Designing an antibody Fv against FliS

The target is FliS from Borreliaceae, a flagellar secretion chaperone; the sequence used may represent one domain of it. The site is mostly helical, with short adjoining loops, and mixes charged, polar and hydrophobic side chains.

Target sequence: MIAKENIYKQTQINTSNPLSILIMLYDKAIQDLKVAKELIQDGNWQNGIKANEKIFHAQEIITELMSTLNFEQGGNISTNLLSIYSFLNKELENVLLKKEIHKIDNVIKQLQILNLAWKKLGKKENNITHNKLGINIVS

Starting Fv: VH: QVQLVQSGAEVKKPGASVKVSCKAFGYSLTGYLIHWVRQAPGQGLEWVGWIDFDDGNTNYAQKFQGRVTMTRDTSISTAYMELSRLRSDDTAVYYCARSYLAFSPFRIWGQGTMVTVSS VL: DIQMTQSPSSVSASVGDRVTIACRASESIGLRLNWYQQRPGKAPQLLIYAAFMLQSGVPSRFSGSGSGTDFTLTINSLQPEDFATYYCQQNTNGIATFGGGTKLEIK

Computed backbone of the complex, before any changes:
């Protein structure tokens, strides 16, 4: 479980790899959306409120991912990621406002695809800087 | 939906302290940061600091370090800002605002609390 | 601390005009720039986040652009309700900094 403050504390305290922080943000967003799905499936009114809160938290994390993009170094990769993040946030907005709950699965799938790609790059991290991946995570 | 409601206007003398409250209605403050921002008459916005509503950790702007104390009461969904050793240039409207992550925008704002410091 | 410089400090314009407001950061902040609108006597309201994303309910005549150090807020086809003060804001290092504001007045 990663609270918003814990993400920044971990960055400041551990001198952590920016790619590992990116992966943690993805993992948190995916987990929040999976919890939201479980709460919606339960059908309880109170769980419906909690589900909306989890979806909102995932939107905030995706907004943070947008904020990490570095267009000067990333070029087309950063432009493509921006389009994806914008789309995913709009899809989640439709879940919150229009109750298009089926869209949660697609958002999770897209985040998982990206997260797997980032994890594979982590296995080769000696040869790749995060700025060249279009990411600018502030420590 | 979510509403931040602040305490009423205050008139204080130099050297006194003021404590402004910010109470949430609609949603819990659990998992959020509460920021404080002030605006002197005719002037721009100045960030004072934030408090993490969950664990009570704070981060203050350097200008206010040593004079500001931010606290919260989780049982009544209320955040507080106390400013001590008041000066006339502390006269301002003080706003609270909510954000999720430290880099997140301030999406929800209180109505503001006017604090007037005069002799 | 990161300094945020807004220009101009004020602008006079007519309904229907196009207005551009600039904001510069003293060092690169990526896309971590927000724009707020403040009407007289009211609290600020979020207008644009992540430099270019419109907050829910904000009209499409507003747009944001830029990355790194130089950012722009553009209002196309100005409406009477757009006459307000606009602030840019960064919060890259857990410390928020606002620009000095731009007052948009009716000509």
């Amino acid at each position: 479980m990663i609270a918003k403050e814990n993400i920044y504390k971990q960055t400041q305290i551990n001198t952590s790899n920016p790619l590992s922080i990116l992966i943690m943000l993805y993992d948190k967003a995916i987990q929040d959306l999976k919890v939201a799905k479980e709460l919606i499936q339960d059908g309880n009114w109170q769980n419906g409120i909690k589900a909306n809160e989890k979806i909102f938290h995932a939107q905030e994390i995706i907004t943070e991912l947008m904020s990490t993009l570095n267009f000067e170094q990333g070029g087309n990769i950063s432009t493509n990621l921006l389009s994806i993040y914008s789309f995913l946030n709009k899809e989640l907005e439709n879940v919150l406002l229009k109750k298009e709950i089926h869209k949660i699965d697609n958002v999770i799938k897209q985040l998982q695809i990206l997260n797997l790609a980032w994890k594979k790059l982590g296995k080769k991290e000696n040869n790749i800087t995060h700025n060249k991946l279009g990411i600018n995570i502030v420590s | 939906q979510v509403q931040l409601v602040q305490s009423g206007a205050e008139v204080k003398k130099p050297g006194a302290s003021v404590k402004v409250s910010c109470k949430a209605f609609g949603y819990s403050l659990t998992g959020y940061l509460i920021h404080w921002v002030r605006q002197a008459p005719g002037q721009g916005l100045e960030w004072v600091g934030w408090i993490d509503f969950d664990d009570g950790n704070t981060n203050y702007a350097q200008k206010f370090q040593g004079r500001v104390t931010m606290t919260r009461d989780t049982s009544i969904s209320t955040a507080y800002m106390e400013l001590s050793r008041l000066r006339s240039d502390d006269t301002a409207v003080y706003y609270c605002a909510r954000s999720y992550l430290a880099f997140s925008p301030f999406r929800i704002w209180g109505q503001g609390t006017m604090v007037t410091v005069s002799s | 601390d990161i300094q945020m410089t807004q220009s101009p400090s004020s602008v006079s314009a007519s309904v229907g005009d196009r207005v551009t407001i600039a904001c510069r950061a003293s060092e690169s902040i990526g896309l971590r720039l927000n724009w707020y609108q403040q009407r007289p006597g009211k609290a600020p309201q979020l207008l644009i986040y992540a430099a270019f994303m419109l907050q829910s309910g904000v009209p499409s005549r507003f747009s944001g652009s830029g990355s790194g150090t130089d950012f722009t807020l553009t209002i196309n086809s100005l409406q009477p309700e757009d006459f307000a003060t606009y602030y840019c804001q960064q919060n890259t290092n857990g410390i928020a900094t606002f620009g000095g504001g731009t007052k948009l007045e009716i000509k």

All structures and outcomes described here are computed predictions, not laboratory measurements. Numbering runs sequentially along each chain, without an antibody scheme. Binder residues are marked VH or VL, and unmarked residues belong to FliS. Each step modifies the incumbent, the best design so far, and is judged against it.

1. The first step changes VH leucine 101 to glutamate and VL methionine 53 to phenylalanine. The leucine, in CDR-H3, rests against Ile61 and Glu64, and the methionine, in CDR-L2, against Met66 and Ser86. Predicted affinity falls sharply, and the starting design stays. No reliable binding arrangement emerges. Repulsion from Glu64 or crowding by the rigid ring could be responsible.

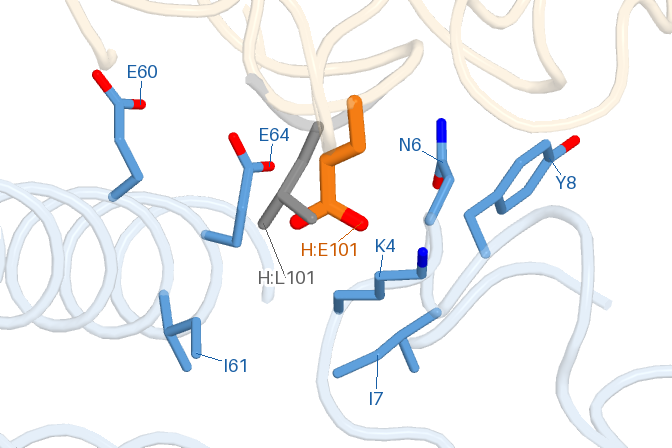
VH leucine 101 to glutamate near Ile61 and Glu64, with the old side chain gray, the new one orange and target residues blue. Throughout, dashed lines are the polar contacts of just the one model drawn; only those that persist from model to model count as bonds in the text.

2. This step changes VL arginine 32 to lysine in CDR-L1. The arginine forms a salt bridge with Glu64 and lies against Ser67. The substitution is predicted to be severely damaging and is dropped. The model cannot place the Fv with confidence. Since lysine keeps the charge, arginine's reach or flat guanidinium group probably matters.

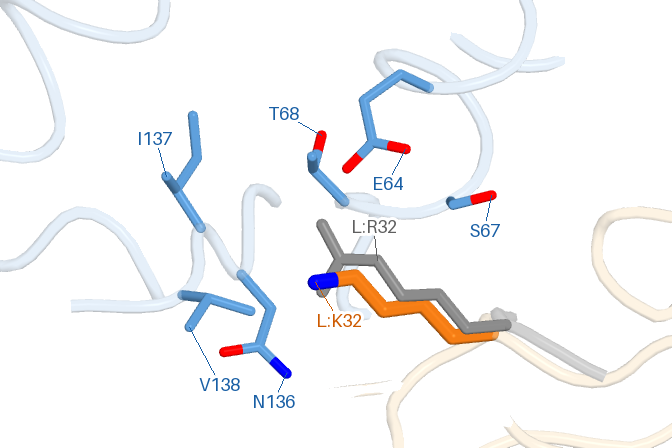
VL arginine 32 to lysine, beside Glu64 and Ser67.

3. Also in CDR-L1 comes VL glycine 30 to asparagine. The glycine only grazes Leu69. Predicted affinity rises, and the variant becomes the incumbent. The asparagine hydrogen-bonds to the Thr68 backbone and nestles against Thr68 and Leu69, while VL Phe52 gains contact with Met66. A side chain here apparently engages surface that glycine leaves unused.

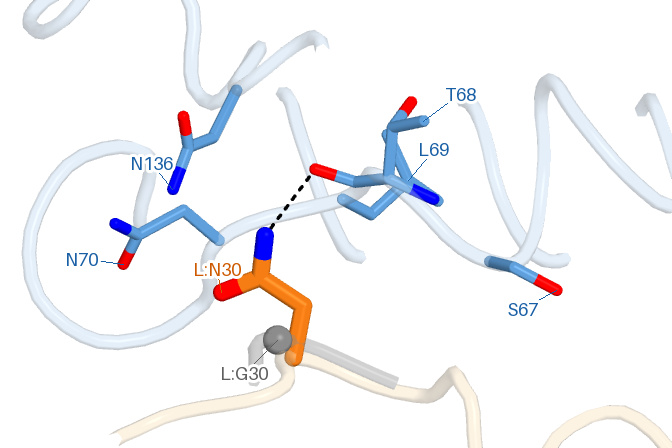
VL glycine 30 to asparagine, beside Thr68 and Leu69.

4. Next, VH aspartate 54 to serine accompanies VL asparagine 30 to proline. The aspartate, in CDR-H2, has no stable partner on FliS; the asparagine holds Thr68 and Leu69. The result is a predicted loss, so the incumbent stands. The serine finds no lasting contact either, and the proline merely brushes Ser67. The Fv shifts, gaining hydrogen bonds to Thr63 and Ser67 but losing the one from VH Tyr32 to Glu53. Giving up the asparagine's contacts seems the likelier cause.

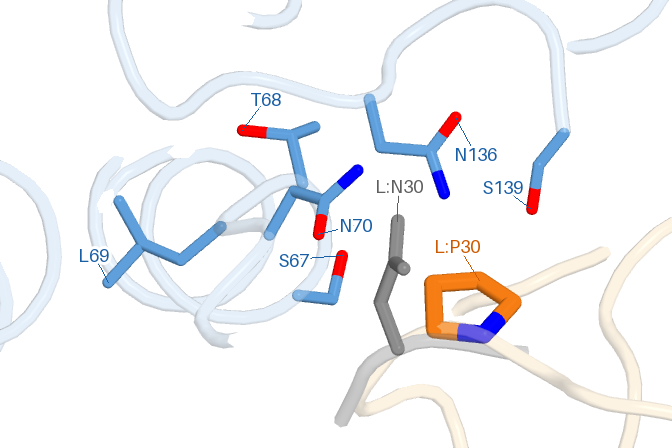
VL asparagine 30 to proline, near Ser67, Thr68 and Leu69.

5. Here VH serine 104 to tyrosine is paired with VL asparagine 30 to threonine. The serine, in CDR-H3, scarcely reaches Glu60, and the asparagine still engages Thr68 and Leu69. By the model, this variant is far less likely to bind, and it is set aside. Its position on FliS is uncertain. Tyrosine may be too bulky, though the branched threonine could also contribute.

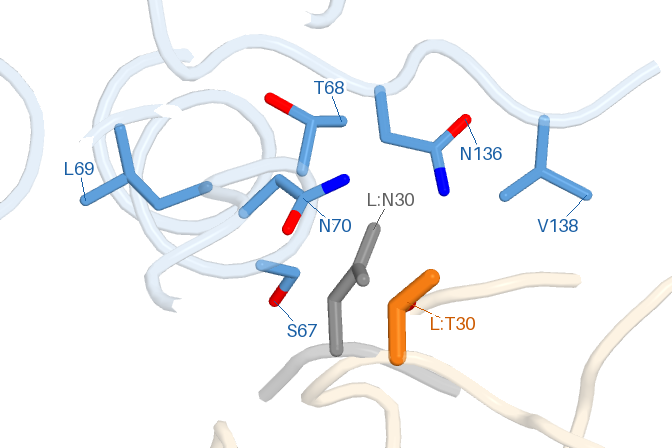
VL asparagine 30 to threonine, near Thr68 and Leu69.

6. This step combines VL asparagine 30 to arginine with VL phenylalanine 52 to leucine. The asparagine meets Thr68 and Leu69; the phenylalanine, in CDR-L2, covers Met66 and Leu82. The pair is predicted to be advantageous, and both are carried forward. The arginine preserves the asparagine's packing and backbone hydrogen bond, and adds both kinds of contact with Asn136. The leucine retains only Leu82. Arginine's longer reach may help, but the two effects cannot be separated.

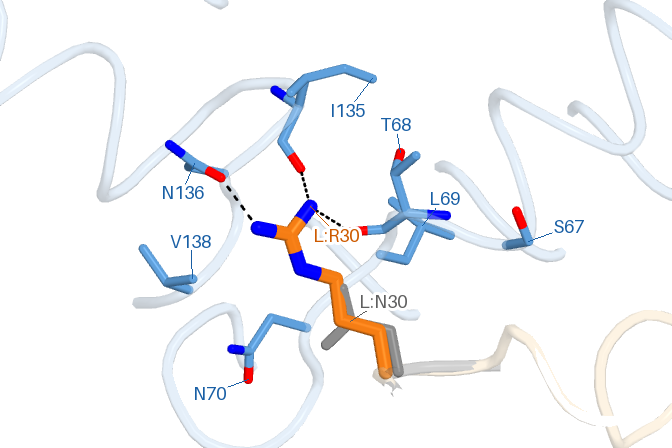
VL asparagine 30 to arginine, with Thr68, Leu69 and Asn136.

7. The substitutions are VH arginine 107 to lysine and VL leucine 31 to serine. The CDR-H3 arginine lies along Phe56 and forms a salt bridge with Glu60. The CDR-L1 leucine touches Ser67 and Phe71, and its backbone hydrogen-bonds to that of Ser67. A large predicted loss follows, and neither is kept. The model settles on no dependable complex. Serine probably leaves Phe71 uncovered, and lysine may reproduce arginine's geometry poorly.

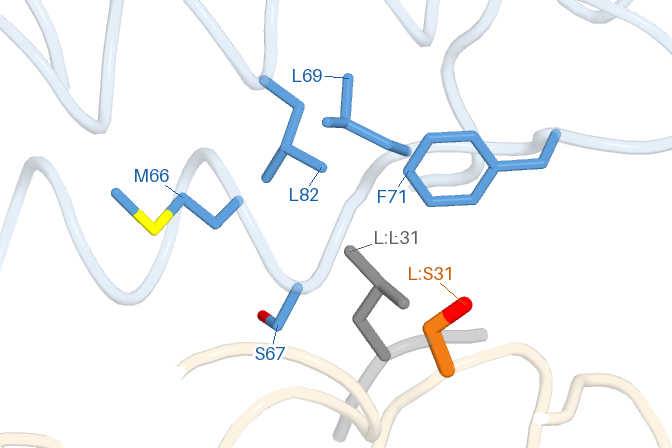
VL leucine 31 to serine, near Ser67 and Phe71.

8. Neighbors in CDR-H3 change together: VH tyrosine 100 to serine and VH leucine 101 to serine. The tyrosine leans on His57 and Glu60, the leucine on Ile61 and Glu64. Predicted affinity falls steeply, leaving the incumbent in place. No trustworthy contacts can be assigned, but such small polar side chains plausibly cover too little of the helix.

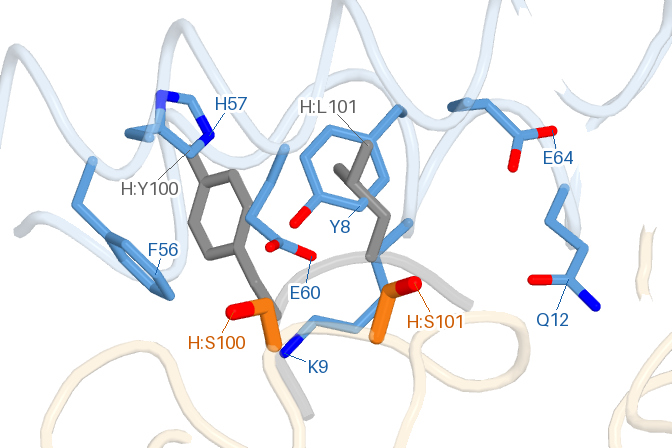
VH tyrosine 100 and leucine 101, each to serine, facing His57, Glu60 and Glu64.

9. Now VH tyrosine 27 to tryptophan joins VH phenylalanine 103 to serine. The tyrosine, in CDR-H1, touches Ile49; the phenylalanine, in CDR-H3, touches Gln12 and Glu64. By the model, the variant is more likely to bind, and it becomes the incumbent. The tryptophan spans Ile49 and Glu53, and the serine hydrogen-bonds to Glu64. Elsewhere, VH Trp50 and VH Asp52 pick up Gln10, while VH Leu101 lets go of Ile61. The broader ring, the polar partner for Glu64, or both may explain the gain.

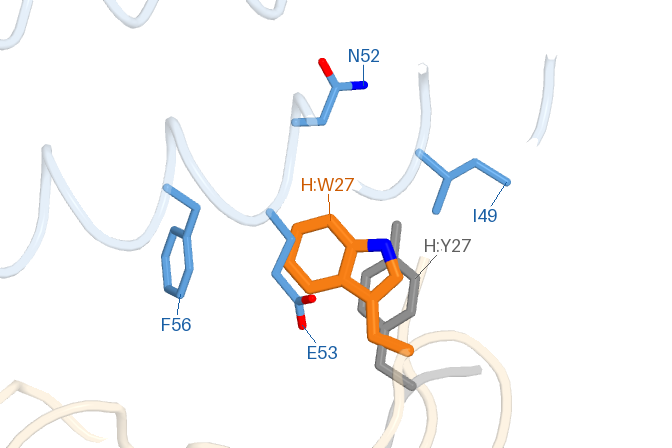
VH tyrosine 27 to tryptophan, beside Ile49 and Glu53.

10. This step makes VH tyrosine 100 to arginine and VL arginine 32 to leucine. The tyrosine now hydrogen-bonds to Tyr8 and sits among Tyr8, His57, Glu60 and Ile61; the arginine rests on Gln12 and Ser67. The pair is predicted to be highly damaging and is discarded. No convincing placement is found. Either change may spoil a close fit, and step 2 already suggests that the VL position is sensitive.

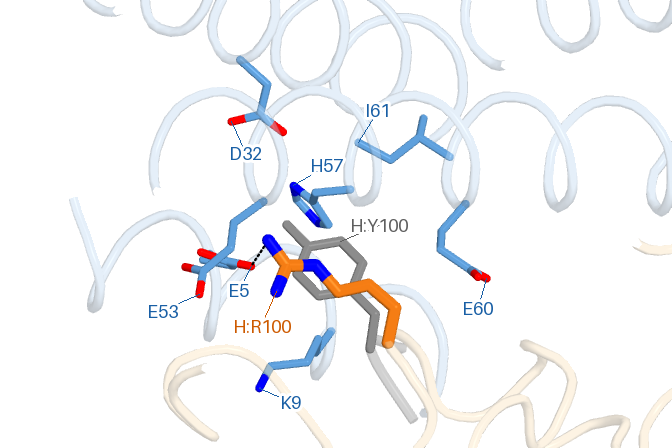
VH tyrosine 100 to arginine, near His57, Glu60 and Ile61.

11. VH tyrosine 100 to serine is combined with VL alanine 50 to histidine. The tyrosine links Tyr8 with the helix bearing His57, and the alanine, in CDR-L2, abuts Met66. Predicted affinity falls greatly, and the incumbent remains. The binding geometry is unresolved. Serine may leave a gap, while histidine may crowd Met66.

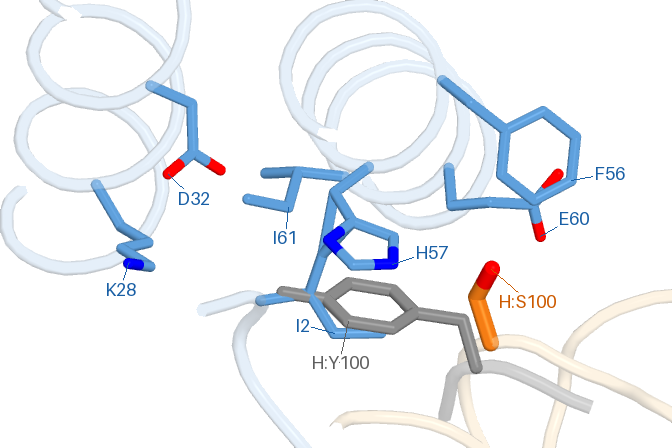
VH tyrosine 100 to serine, with Phe56, His57 and Glu60.

12. The next pair is VH tryptophan 27 to tyrosine, a reversion, and VH tyrosine 100 to arginine. The tryptophan covers Ile49 and Glu53; the tyrosine meets Tyr8, His57, Glu60 and Ile61. The predicted loss is large, and both are rejected. VH Tyr27 touches only Glu53, and VH Arg100 keeps His57 and Glu60 but misses Tyr8 and Ile61. Hydrogen bonds from VH Tyr32 to His57 and VH Asp52 to Gln10 also disappear. A positive charge near Glu60 seems a poor exchange for the ring, although the reversion may share the blame.

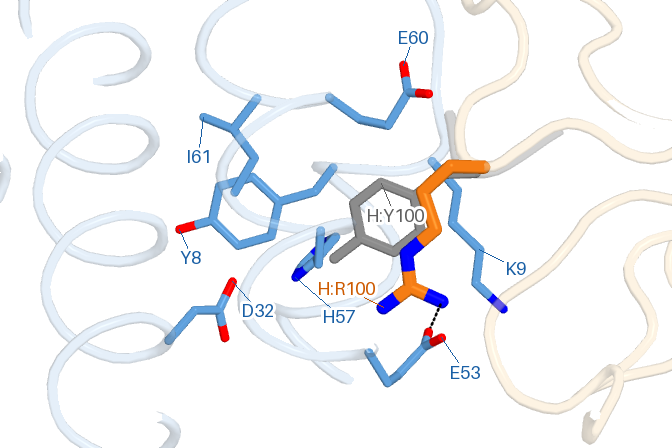
VH tyrosine 100 to arginine, among Tyr8, His57, Glu60 and Ile61.

13. VH serine 104 to lysine comes with VL tyrosine 49 to arginine. The serine lightly touches Glu60, and the tyrosine, a framework residue, lies against Thr63. The model finds this variant much less likely to bind, so the incumbent holds. No credible docking results. Despite the nearby glutamates, long cationic side chains may lack room here.

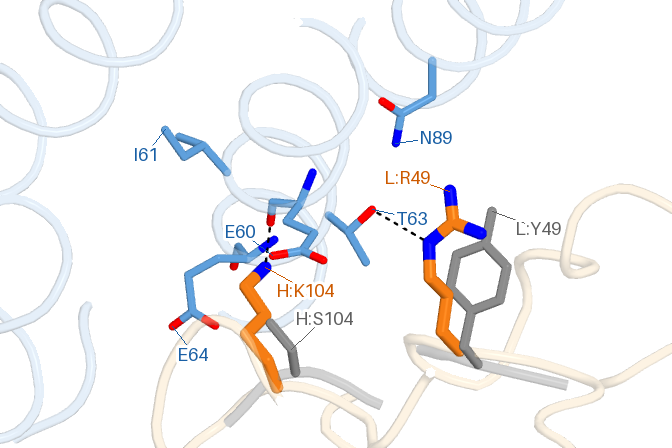
VL tyrosine 49 to arginine and VH serine 104 to lysine, near Glu60, Thr63 and Glu64.

14. This step joins VH tyrosine 100 to serine with VL tyrosine 49 to histidine. The VH ring sits among Tyr8, His57, Glu60 and Ile61, and the VL ring on Thr63. Predicted affinity falls markedly, and neither change is retained. The histidine still meets Thr63, but the serine reaches only Glu60, with a hydrogen bond. VH Tyr32 loses its bonds to Glu53 and His57, and VL Leu52 leaves Leu82. Removing the VH ring may loosen the surrounding interface.

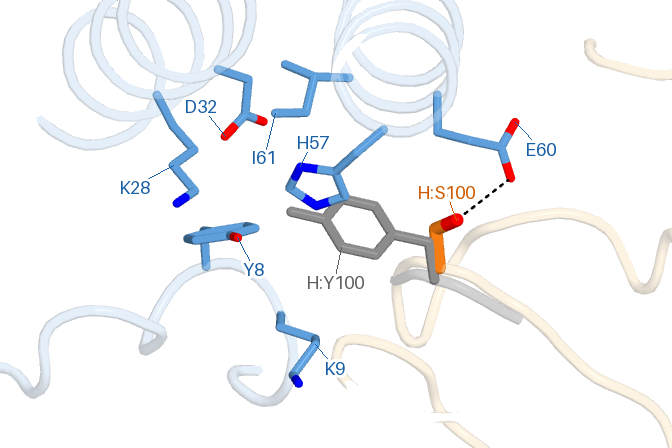
VH tyrosine 100 to serine, near Tyr8, His57 and Glu60.

15. Here VH aspartate 55 to arginine accompanies VL arginine 30 to valine. The aspartate, in CDR-H2, hydrogen-bonds to Gln10. The arginine bonds to the Thr68 backbone and lies across Thr68, Leu69 and Asn70. The pair is predicted to be tolerated, with affinity about unchanged, and the incumbent stays. The valine keeps the packing without the hydrogen bond. VH Arg55 touches Asn6, while VH Asp52 loses Gln10 and VH Asp54 loses a salt bridge with Lys9. Packing may therefore suffice at VL position 30, unless the substitutions offset each other.

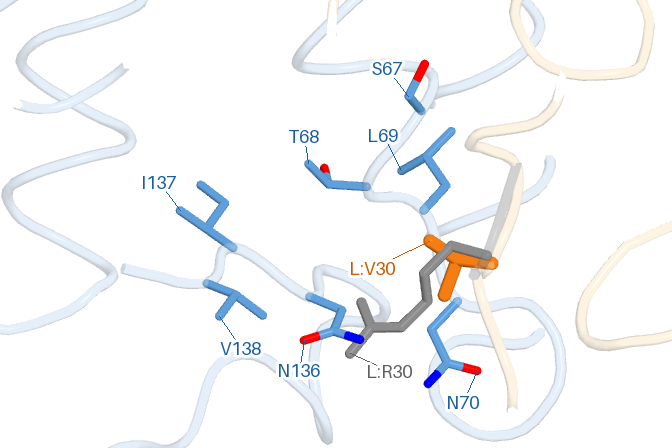
VL arginine 30 to valine, beside Thr68, Leu69 and Asn70.

The best design is the one from step 9, which the model finds far more likely to bind than the start. It carries VH Trp27, VH Ser103, VL Arg30 and VL Leu52.

Final Fv: VH: QVQLVQSGAEVKKPGASVKVSCKAFGWSLTGYLIHWVRQAPGQGLEWVGWIDFDDGNTNYAQKFQGRVTMTRDTSISTAYMELSRLRSDDTAVYYCARSYLASSPFRIWGQGTMVTVSS VL: DIQMTQSPSSVSASVGDRVTIACRASESIRLRLNWYQQRPGKAPQLLIYAALMLQSGVPSRFSGSGSGTDFTLTINSLQPEDFATYYCQQNTNGIATFGGGTKLEIK

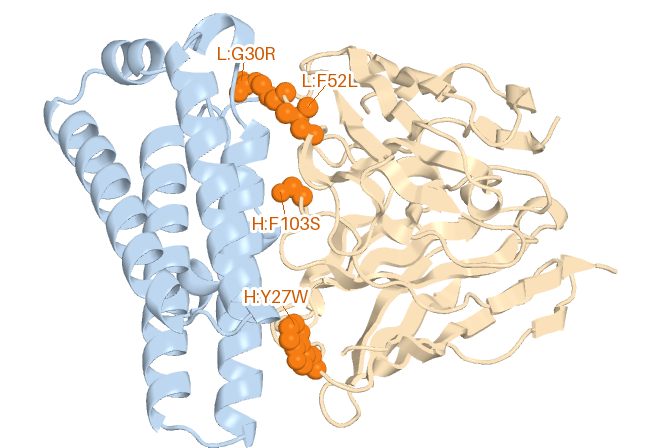
The final complex, with FliS pale blue, the Fv pale orange and side chains that differ from the start as orange spheres.

The predictions favor an interface built around CDR-H3. It has a tyrosine at VH 100 between Tyr8 and the His57 helix, a hydrophobic leucine at VH 101, and an arginine at VH 107 against Phe56 and Glu60. Every replacement of these accompanies a large predicted loss, though none is tested alone. In CDR-L1, the model prefers arginine to lysine at VL 32 and, on paired evidence, leucine at VL 31 against Phe71.

Around this core, the predictions favor a side chain at VL 30 that can lie on Thr68 and Leu69, as asparagine, arginine and valine do. Tryptophan at VH 27 and serine at VH 103 are favored as a pair. VH Tyr32 supplies modelled hydrogen bonds to Glu53 and His57, and the CDR-H2 aspartates meet Lys9 and Gln10, although these last contacts appear more negotiable.

The same predictions caution against glycine or proline at VL 30, against shrinking or charging VH 100 and VH 101, against enlarging VH Ser104 or VL Ala50, and against replacing VL Tyr49. Most of these warnings rest on paired substitutions. Together they suggest that shape matters greatly here, and that placing positive charge near the target's glutamates is not enough.